# Shaping a minibinder against a viral PD(D/E)XK endonuclease domain

The target was a PD(D/E)XK endonuclease domain-containing protein from a prokaryotic dsDNA virus: MNQQKKSQQRLSNLKVGHAGEHFTCYTAMMQGFDAHRVSGQRMFDVIIEDLGTLYKVQVKTSRYRDSGKNLSFSLIRRSMDYQLKKSVDHQYKKRDVDLYAFVSPEYEKVAFISSQDIVNKYKINLSKEDFNKYTLKDALNNIKKTIL

The starting design was a 93-residue minibinder: MSSDARRRIERLLEELAEVRKTGDPTEMFFNAIRVVAEFASIDLNDASRRRIREQFEADVREVVLEYVRNADDESKQLLIRRAERYMREILKN

In silico complex, binder last:
Amino acid sequence: MNQQKKSQQRLSNLKVGHAGEHFTCYTAMMQGFDAHRVSGQRMFDVIIEDLGTLYKVQVKTSRYRDSGKNLSFSLIRRSMDYQLKKSVDHQYKKRDVDLYAFVSPEYEKVAFISSQDIVNKYKINLSKEDFNKYTLKDALNNIKKTIL
Amino acid sequence: MSSDARRRIERLLEELAEVRKTGDPTEMFFNAIRVVAEFASIDLNDASRRRIREQFEADVREVVLEYVRNADDESKQLLIRRAERYMREILKN
Repeated sequence: MNQQKKSQQRLSNLKVGHAGEHFTCYTAMMQGFDAHRVSGQRMFDVIIEDLGTLYKVQVKTSRYRDSGKNLSFSLIRRSMDYQLKKSVDHQYKKRDVDLYAFVSPEYEKVAFISSQDIVNKYKINLSKEDFNKYTLKDALNNIKKTIL
Repeated sequence: MSSDARRRIERLLEELAEVRKTGDPTEMFFNAIRVVAEFASIDLNDASRRRIREQFEADVREVVLEYVRNADDESKQLLIRRAERYMREILKN
């Protein structure tokens, strides 16, 4: 594969990631929540605001239909260790994010799940029915119940 | 439609014109989504305007989904054009 084709694929992957963040913000804002994309080296991609409270959101976009009926989403954040010159995997901690937003372009939906409901997992498998079940309002309510 | 709603929509059209000037196409698209969402939140008093906005919301959703599926720069321009057209239609009637 020549260098131009490799560069086009990397740009396409970045655009898909940005598109998932945009769709997450769109979904939240159309439901009356404010939303902001965040740049840089953060553990979250989006902030959703509800009644003055800010929720840190990590967006995971399905790039392709996975094996079987379920979509598989990684809960590992990968980084480069420059001293070792190789990638290092990190598991997201509960306090790093308040919510996960799992985007499926195929199902045209976002599944929202609070981080407290996904403790100590490498990945999560979501069915089409899960995308109908895991709403933003329910995820926020689950967070609020725990805080009270 | 109340005069407050009309003034808000006129302000959103002005904001959309500024969004069109955003240099980074990705940031432009996000700013357009924000304008769209604010427009969707405006309380409209009559059924005909609410129906036009429902058509707008469906049309915009499909544009956003095309962007999600394809990461297509053309979808970014289409979103702005569609939002402008519907807002002007609401103001005209």

The site centred on a helical face of the target bearing Ala19, His22, Phe23, Tyr26, Met29 and Met30. It was flanked by target strand residues Asp34 to Arg37, and by Pro105 and Glu108. Binder helices 2 and 3 lay across this surface.

All structures and effects described here were computed, not measured. Each mutant of the binder was compared with the parent sequence, meaning the best design up to that point.

## Helix 2 near target His22

The first mutant was p.Phe29Leu + p.Asp72Tyr. Binder Phe29 rested against target His22, while Asp72 had no stable contact. In predicted binding, the advantage went to the parent sequence. Leu29 still met the histidine and Tyr72 found no partner, but binder Phe30 lost its own His22 contact, suggesting disturbed local packing.

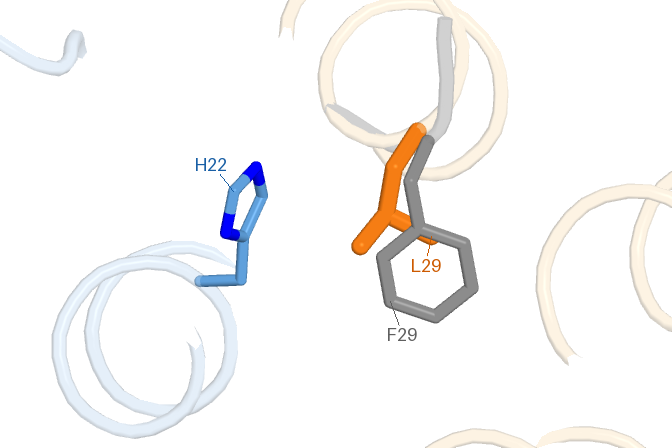
The p.Phe29Leu substitution beside target His22, with the old side chain gray, the new one orange and the target blue. The close-ups each come from a single predicted structure, whose polar contacts are dashed; a bond that most other predictions lack is treated as absent in the text.

In p.Met28Lys + p.Asp43Ile, neither original residue had a lasting contact with the target. The pair was expected to weaken binding greatly. No reliable bound arrangement emerged, so contacts could not explain the loss; the binder's own fold may have suffered.

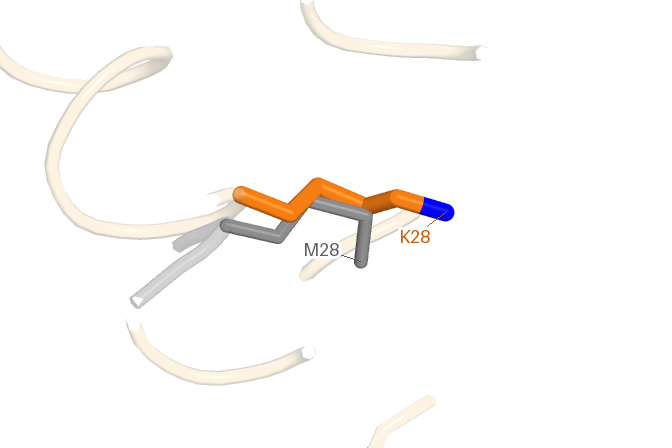
The p.Met28Lys substitution, with no target residue near enough to draw.

The mutant p.Phe29Tyr + p.Asp73Glu added a hydroxyl to the ring facing target His22 and lengthened an acid that grazed target Lys15. So changed, the binder was predicted to grip far more loosely than the parent sequence. It could not be placed with confidence. Position 29 may prefer an unmodified phenyl ring, although neither replacement there was tested alone.

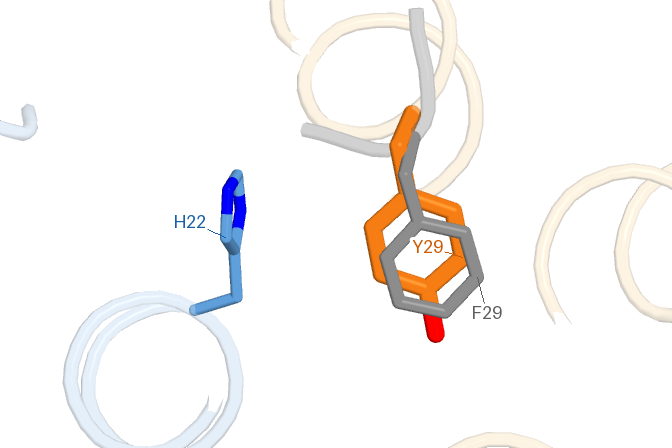
The p.Phe29Tyr substitution next to target His22.

## Helix 3 on the aromatic patch

In p.Glu57Arg + p.Val64Leu, the original glutamate lay against target Met30 and the valine against target Phe23 and Tyr26. The predicted binding advantage went to the mutant, which became the parent sequence. Leu64 kept both aromatic partners, while Arg57 only brushed Met30. Binder Ala37 and Val60 gained contact with target Tyr26, though binder Phe30 left target His22 and binder Ile33 left target Met29. The larger leucine plausibly filled the patch better, but its contribution was not isolated.

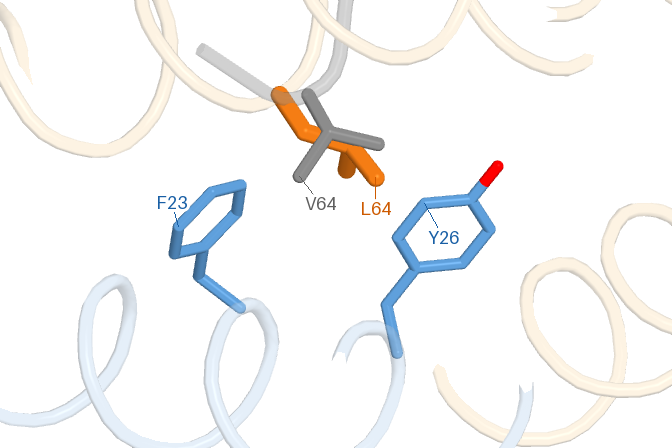
The p.Val64Leu substitution with target Phe23 and Tyr26.

Next, p.Leu64Glu + p.Ala71Gly replaced that leucine and a loop alanine touching target Lys15 and Val16. It was expected to weaken binding severely, and no dependable complex was obtained. Burying a carboxylate against aromatic rings was probably costly, and glycine may have loosened the loop.

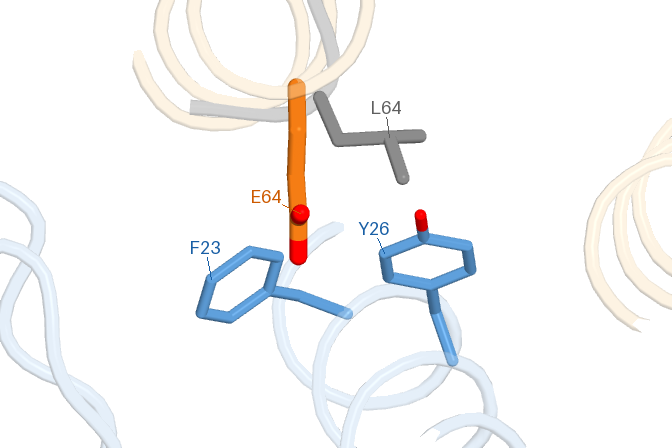
The p.Leu64Glu substitution, overlaid on the earlier design's pose, with target Phe23 and Tyr26.

## Helix 2 and the target strand

The mutant p.Arg34His + p.Leu65Ile altered both helices. Binder Arg34 touched target Met29 and formed a salt bridge with target Asp34, while binder Leu65 met target Phe23 and Glu108. The modelled grip was far looser than that of the parent sequence, with no trustworthy placement. Histidine, short and mostly neutral, probably could not sustain the bridge, and β-branched isoleucine may have fitted poorly.

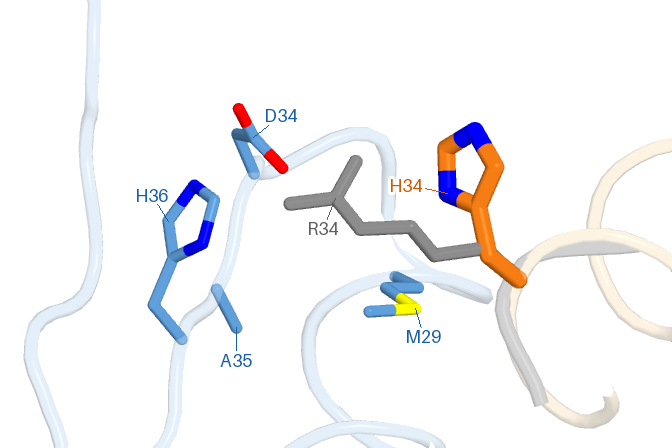
The p.Arg34His substitution, overlaid on the earlier design's pose, with target Met29, Asp34, Ala35 and His36.

In p.Phe30Leu + p.Arg34Asn, the same arginine was replaced along with a ring that contacted target Cys25, Met29 and His36. Predicted binding favored the parent sequence by a wide margin. The binder's position was uncertain, but loss of the charge facing target Asp34 was again a plausible cause.

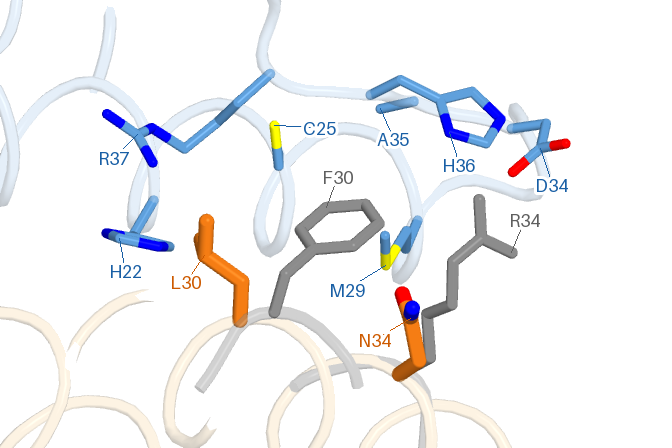
The p.Phe30Leu + p.Arg34Asn pair, overlaid on the earlier design's pose, with target residues including Cys25, Met29, Asp34 and His36.

The mutant p.Val36Ile + p.Ala37Tyr enlarged a valine that skimmed target Tyr26 and an alanine seated on target Tyr26 and Met29. It was expected to weaken binding. Ile36 had no stable partner, whereas Tyr37 kept the alanine's contacts and hydrogen-bonded to the backbone of target His22. However, binder Phe30 lost target Cys25, Met29 and His36, suggesting that the new ring crowded out existing packing.

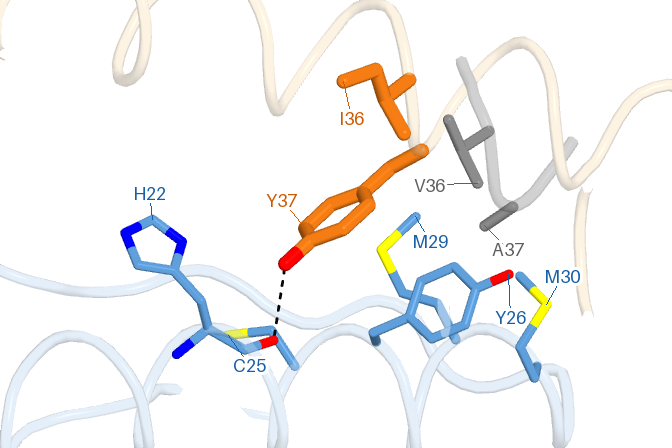
The p.Val36Ile + p.Ala37Tyr pair with target His22, Cys25, Tyr26, Met29 and Met30.

In p.Thr26Asp + p.Phe30Asn, the original threonine just reached target Arg37, and the phenylalanine covered target Cys25, Met29 and His36. With both replaced, the binder was predicted to grip more tightly, and this mutant became the parent sequence. Asp26 formed a salt bridge with target Arg37 and Asn30 hydrogen-bonded to it, while binder Ile33 left target His22. Polar partners for that arginine apparently outweighed the lost ring packing, though neither substitution could be credited alone.

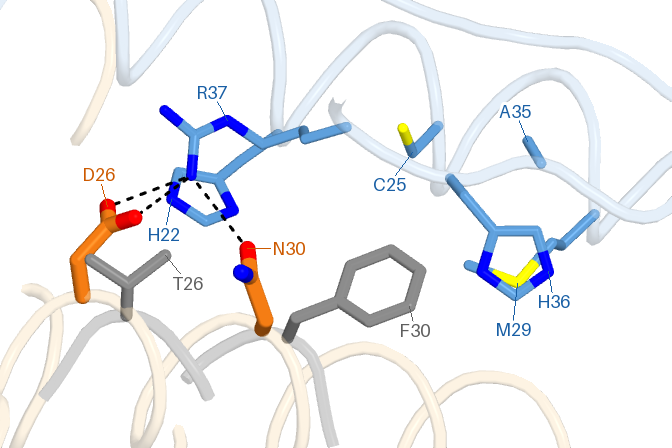
The p.Thr26Asp + p.Phe30Asn pair with target residues including Cys25, Met29, His36 and Arg37.

## Helix 3 near target Glu108

The mutant p.Arg61Tyr + p.Arg69Lys changed two partners of target Glu108. Binder Arg61 hydrogen-bonded to its backbone. Binder Arg69 formed a salt bridge with it, touched target Tyr64 and Pro105, and hydrogen-bonded to that proline's backbone. The computed binding advantage lay with the parent sequence. Tyr61 kept its backbone bond and reached target Phe23, and helix 2 gained contacts. Lys69 kept the bridge but lost Tyr64 and the bond to Pro105, so charge alone may not replace arginine's broad guanidinium group.

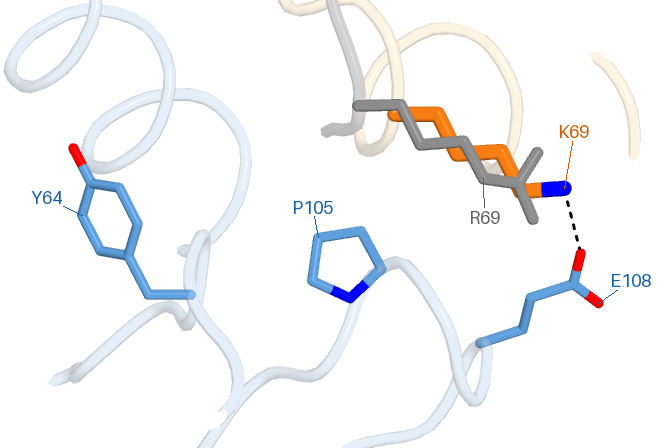
The p.Arg69Lys substitution with target Tyr64, Pro105 and Glu108.

In p.Arg57Ile + p.Leu65Lys, the original arginine grazed target Met30 and the leucine leaned on target Phe23 and Glu108. The pair was expected to weaken binding sharply, and it gave no credible complex. A charge beside the target's phenyl ring may have cost more than the nearby glutamate could repay.

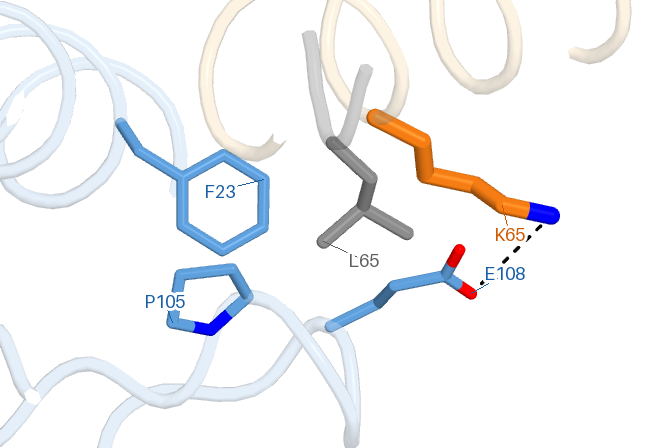
The p.Leu65Lys substitution with target Phe23, Pro105 and Glu108.

The mutant p.Arg34Thr + p.Arg69Gln replaced the arginines that bridged to target Asp34 and Glu108. Its predicted grip was much looser than that of the parent sequence. Thr34 scarcely reached target Met29, and Gln69 turned to target Arg63 and Arg65. New hydrogen bonds from binder Asn30 and Tyr67 to target His22 apparently could not offset the missing salt bridges.

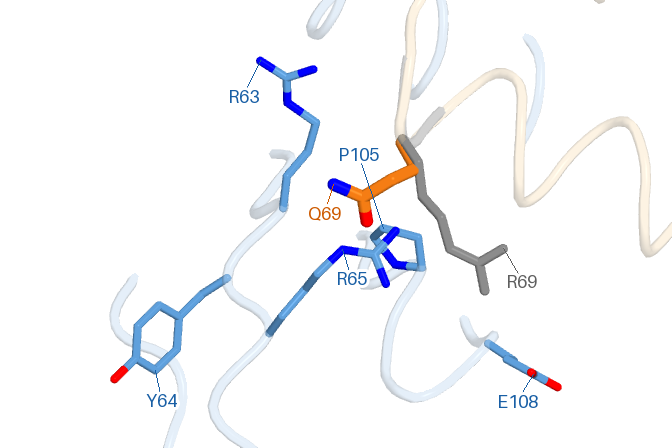
The p.Arg69Gln substitution with target Arg63, Tyr64, Arg65, Pro105 and Glu108.

## Around target Tyr26 and Arg37

In p.Val36Leu + p.Leu64Met, the original valine lightly touched target Tyr26, and the leucine spanned target Phe23 and Tyr26. Predicted binding was a tie, and the parent sequence was kept. Leu36 remained marginal, Met64 retained only Phe23, and binder Ile33 shifted from target Tyr26 to His22 and Met29. The nonpolar centre seemed able to repack around a similar side chain.

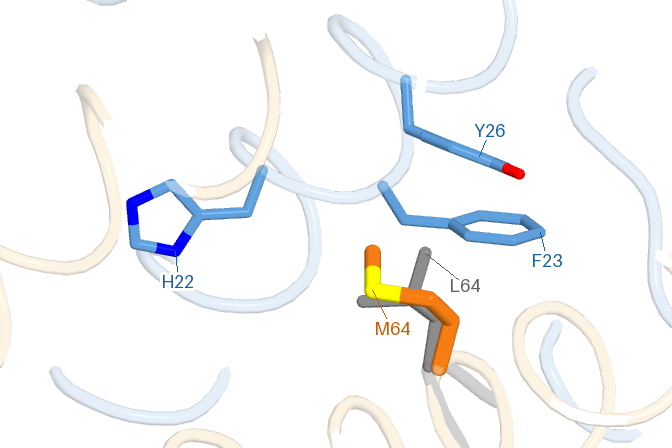
The p.Leu64Met substitution with target His22, Phe23 and Tyr26.

The mutant p.Ala37Asn + p.Ser48Leu changed the alanine on target Tyr26 and Met29, and a serine with no persistent contact. It was expected to weaken binding greatly. The binder adopted a different pose, with Asn37 against target Thr53 and Leu54, hydrogen-bonded to the latter's backbone, and Leu48 still unengaged. A polar amide probably suited the original nonpolar seat poorly.

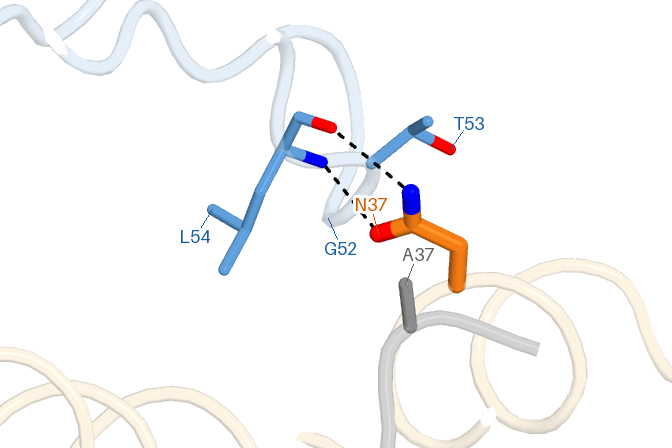
The p.Ala37Asn substitution, with the old binder overlaid on the new pose, beside target Gly52, Thr53 and Leu54.

In p.Asn30Asp + p.Leu65Lys, the original asparagine hydrogen-bonded to target Arg37, and the leucine met target Phe23 and Glu108. The resulting binder was predicted to hold more loosely than the parent sequence. Asp30 bonded to target His22 and took over the Arg37 salt bridge, while binder Asp26 moved to target His18. Lys65 lost Phe23, and binder Arg61 and Val68 lost target Glu108 and Ala19, respectively. Merely exchanging a bridge probably could not compensate for poorer seating of helix 3.

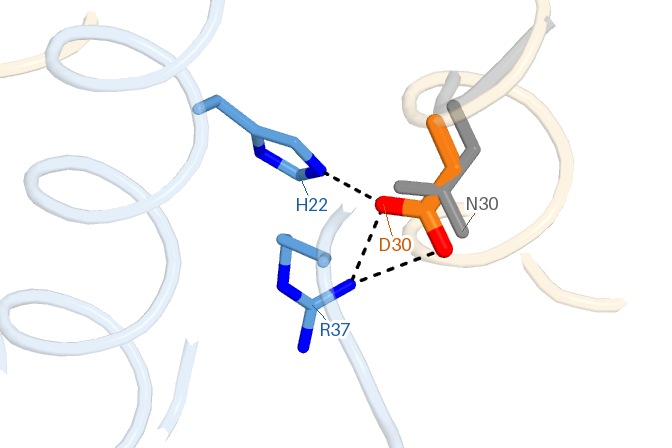
The p.Asn30Asp substitution with target His22 and Arg37.

The mutant p.Arg34Lys + p.Ala37Met replaced the arginine that engaged target Asp34 and the Ala35 backbone, and the alanine on target Tyr26 and Met29. In predicted binding, the parent sequence had the advantage. Lys34 held no stable contact. Met37 added target Cys25, but amid other rearrangements binder Asp26 lost its salt bridge, and binder Ile33 and Leu64 lost target Tyr26 and Phe23, respectively. Both lysine's shorter reach and methionine's bulk may have contributed.

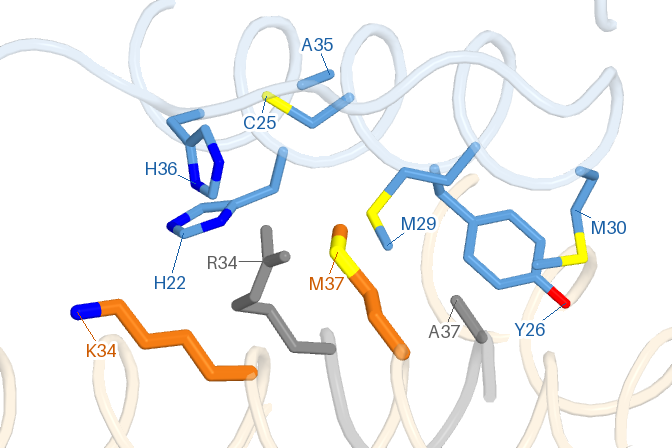
The p.Arg34Lys + p.Ala37Met pair with target residues including Cys25, Tyr26, Met29 and Ala35.

## The whole interface

The best design carried p.Thr26Asp + p.Phe30Asn + p.Glu57Arg + p.Val64Leu. Its interface was confidently modelled, and its predicted binding was far better than that of the start.

Its sequence was: MSSDARRRIERLLEELAEVRKTGDPDEMFNNAIRVVAEFASIDLNDASRRRIREQFRADVREVLLEYVRNADDESKQLLIRRAERYMREILKN

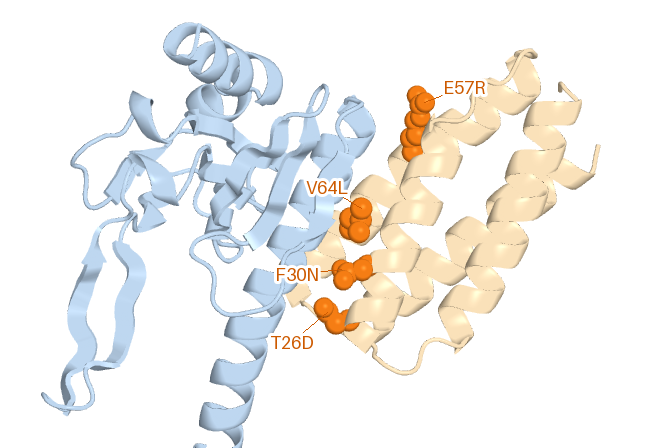
The final complex, with the target pale blue, the binder pale orange and side chains that differ from the start as orange spheres.

The predictions favored a nonpolar centre with polar anchors on either side, although paired substitutions left each position's role an inference. In the centre, they favored leucine or methionine at binder position 64 and leucine at 65 against the target's aromatic patch, phenylalanine at 29 against target His22, and a small alanine at 37 over target Tyr26 and Met29. At the edges, they favored binder Asp26 and Asn30 facing target Arg37, binder Arg34 facing target Asp34, and binder Arg61 and Arg69 facing target Glu108. They argued against charge at binder positions 64 and 65, larger or polar side chains at 37, and replacing Arg34 or Arg69, even with lysine.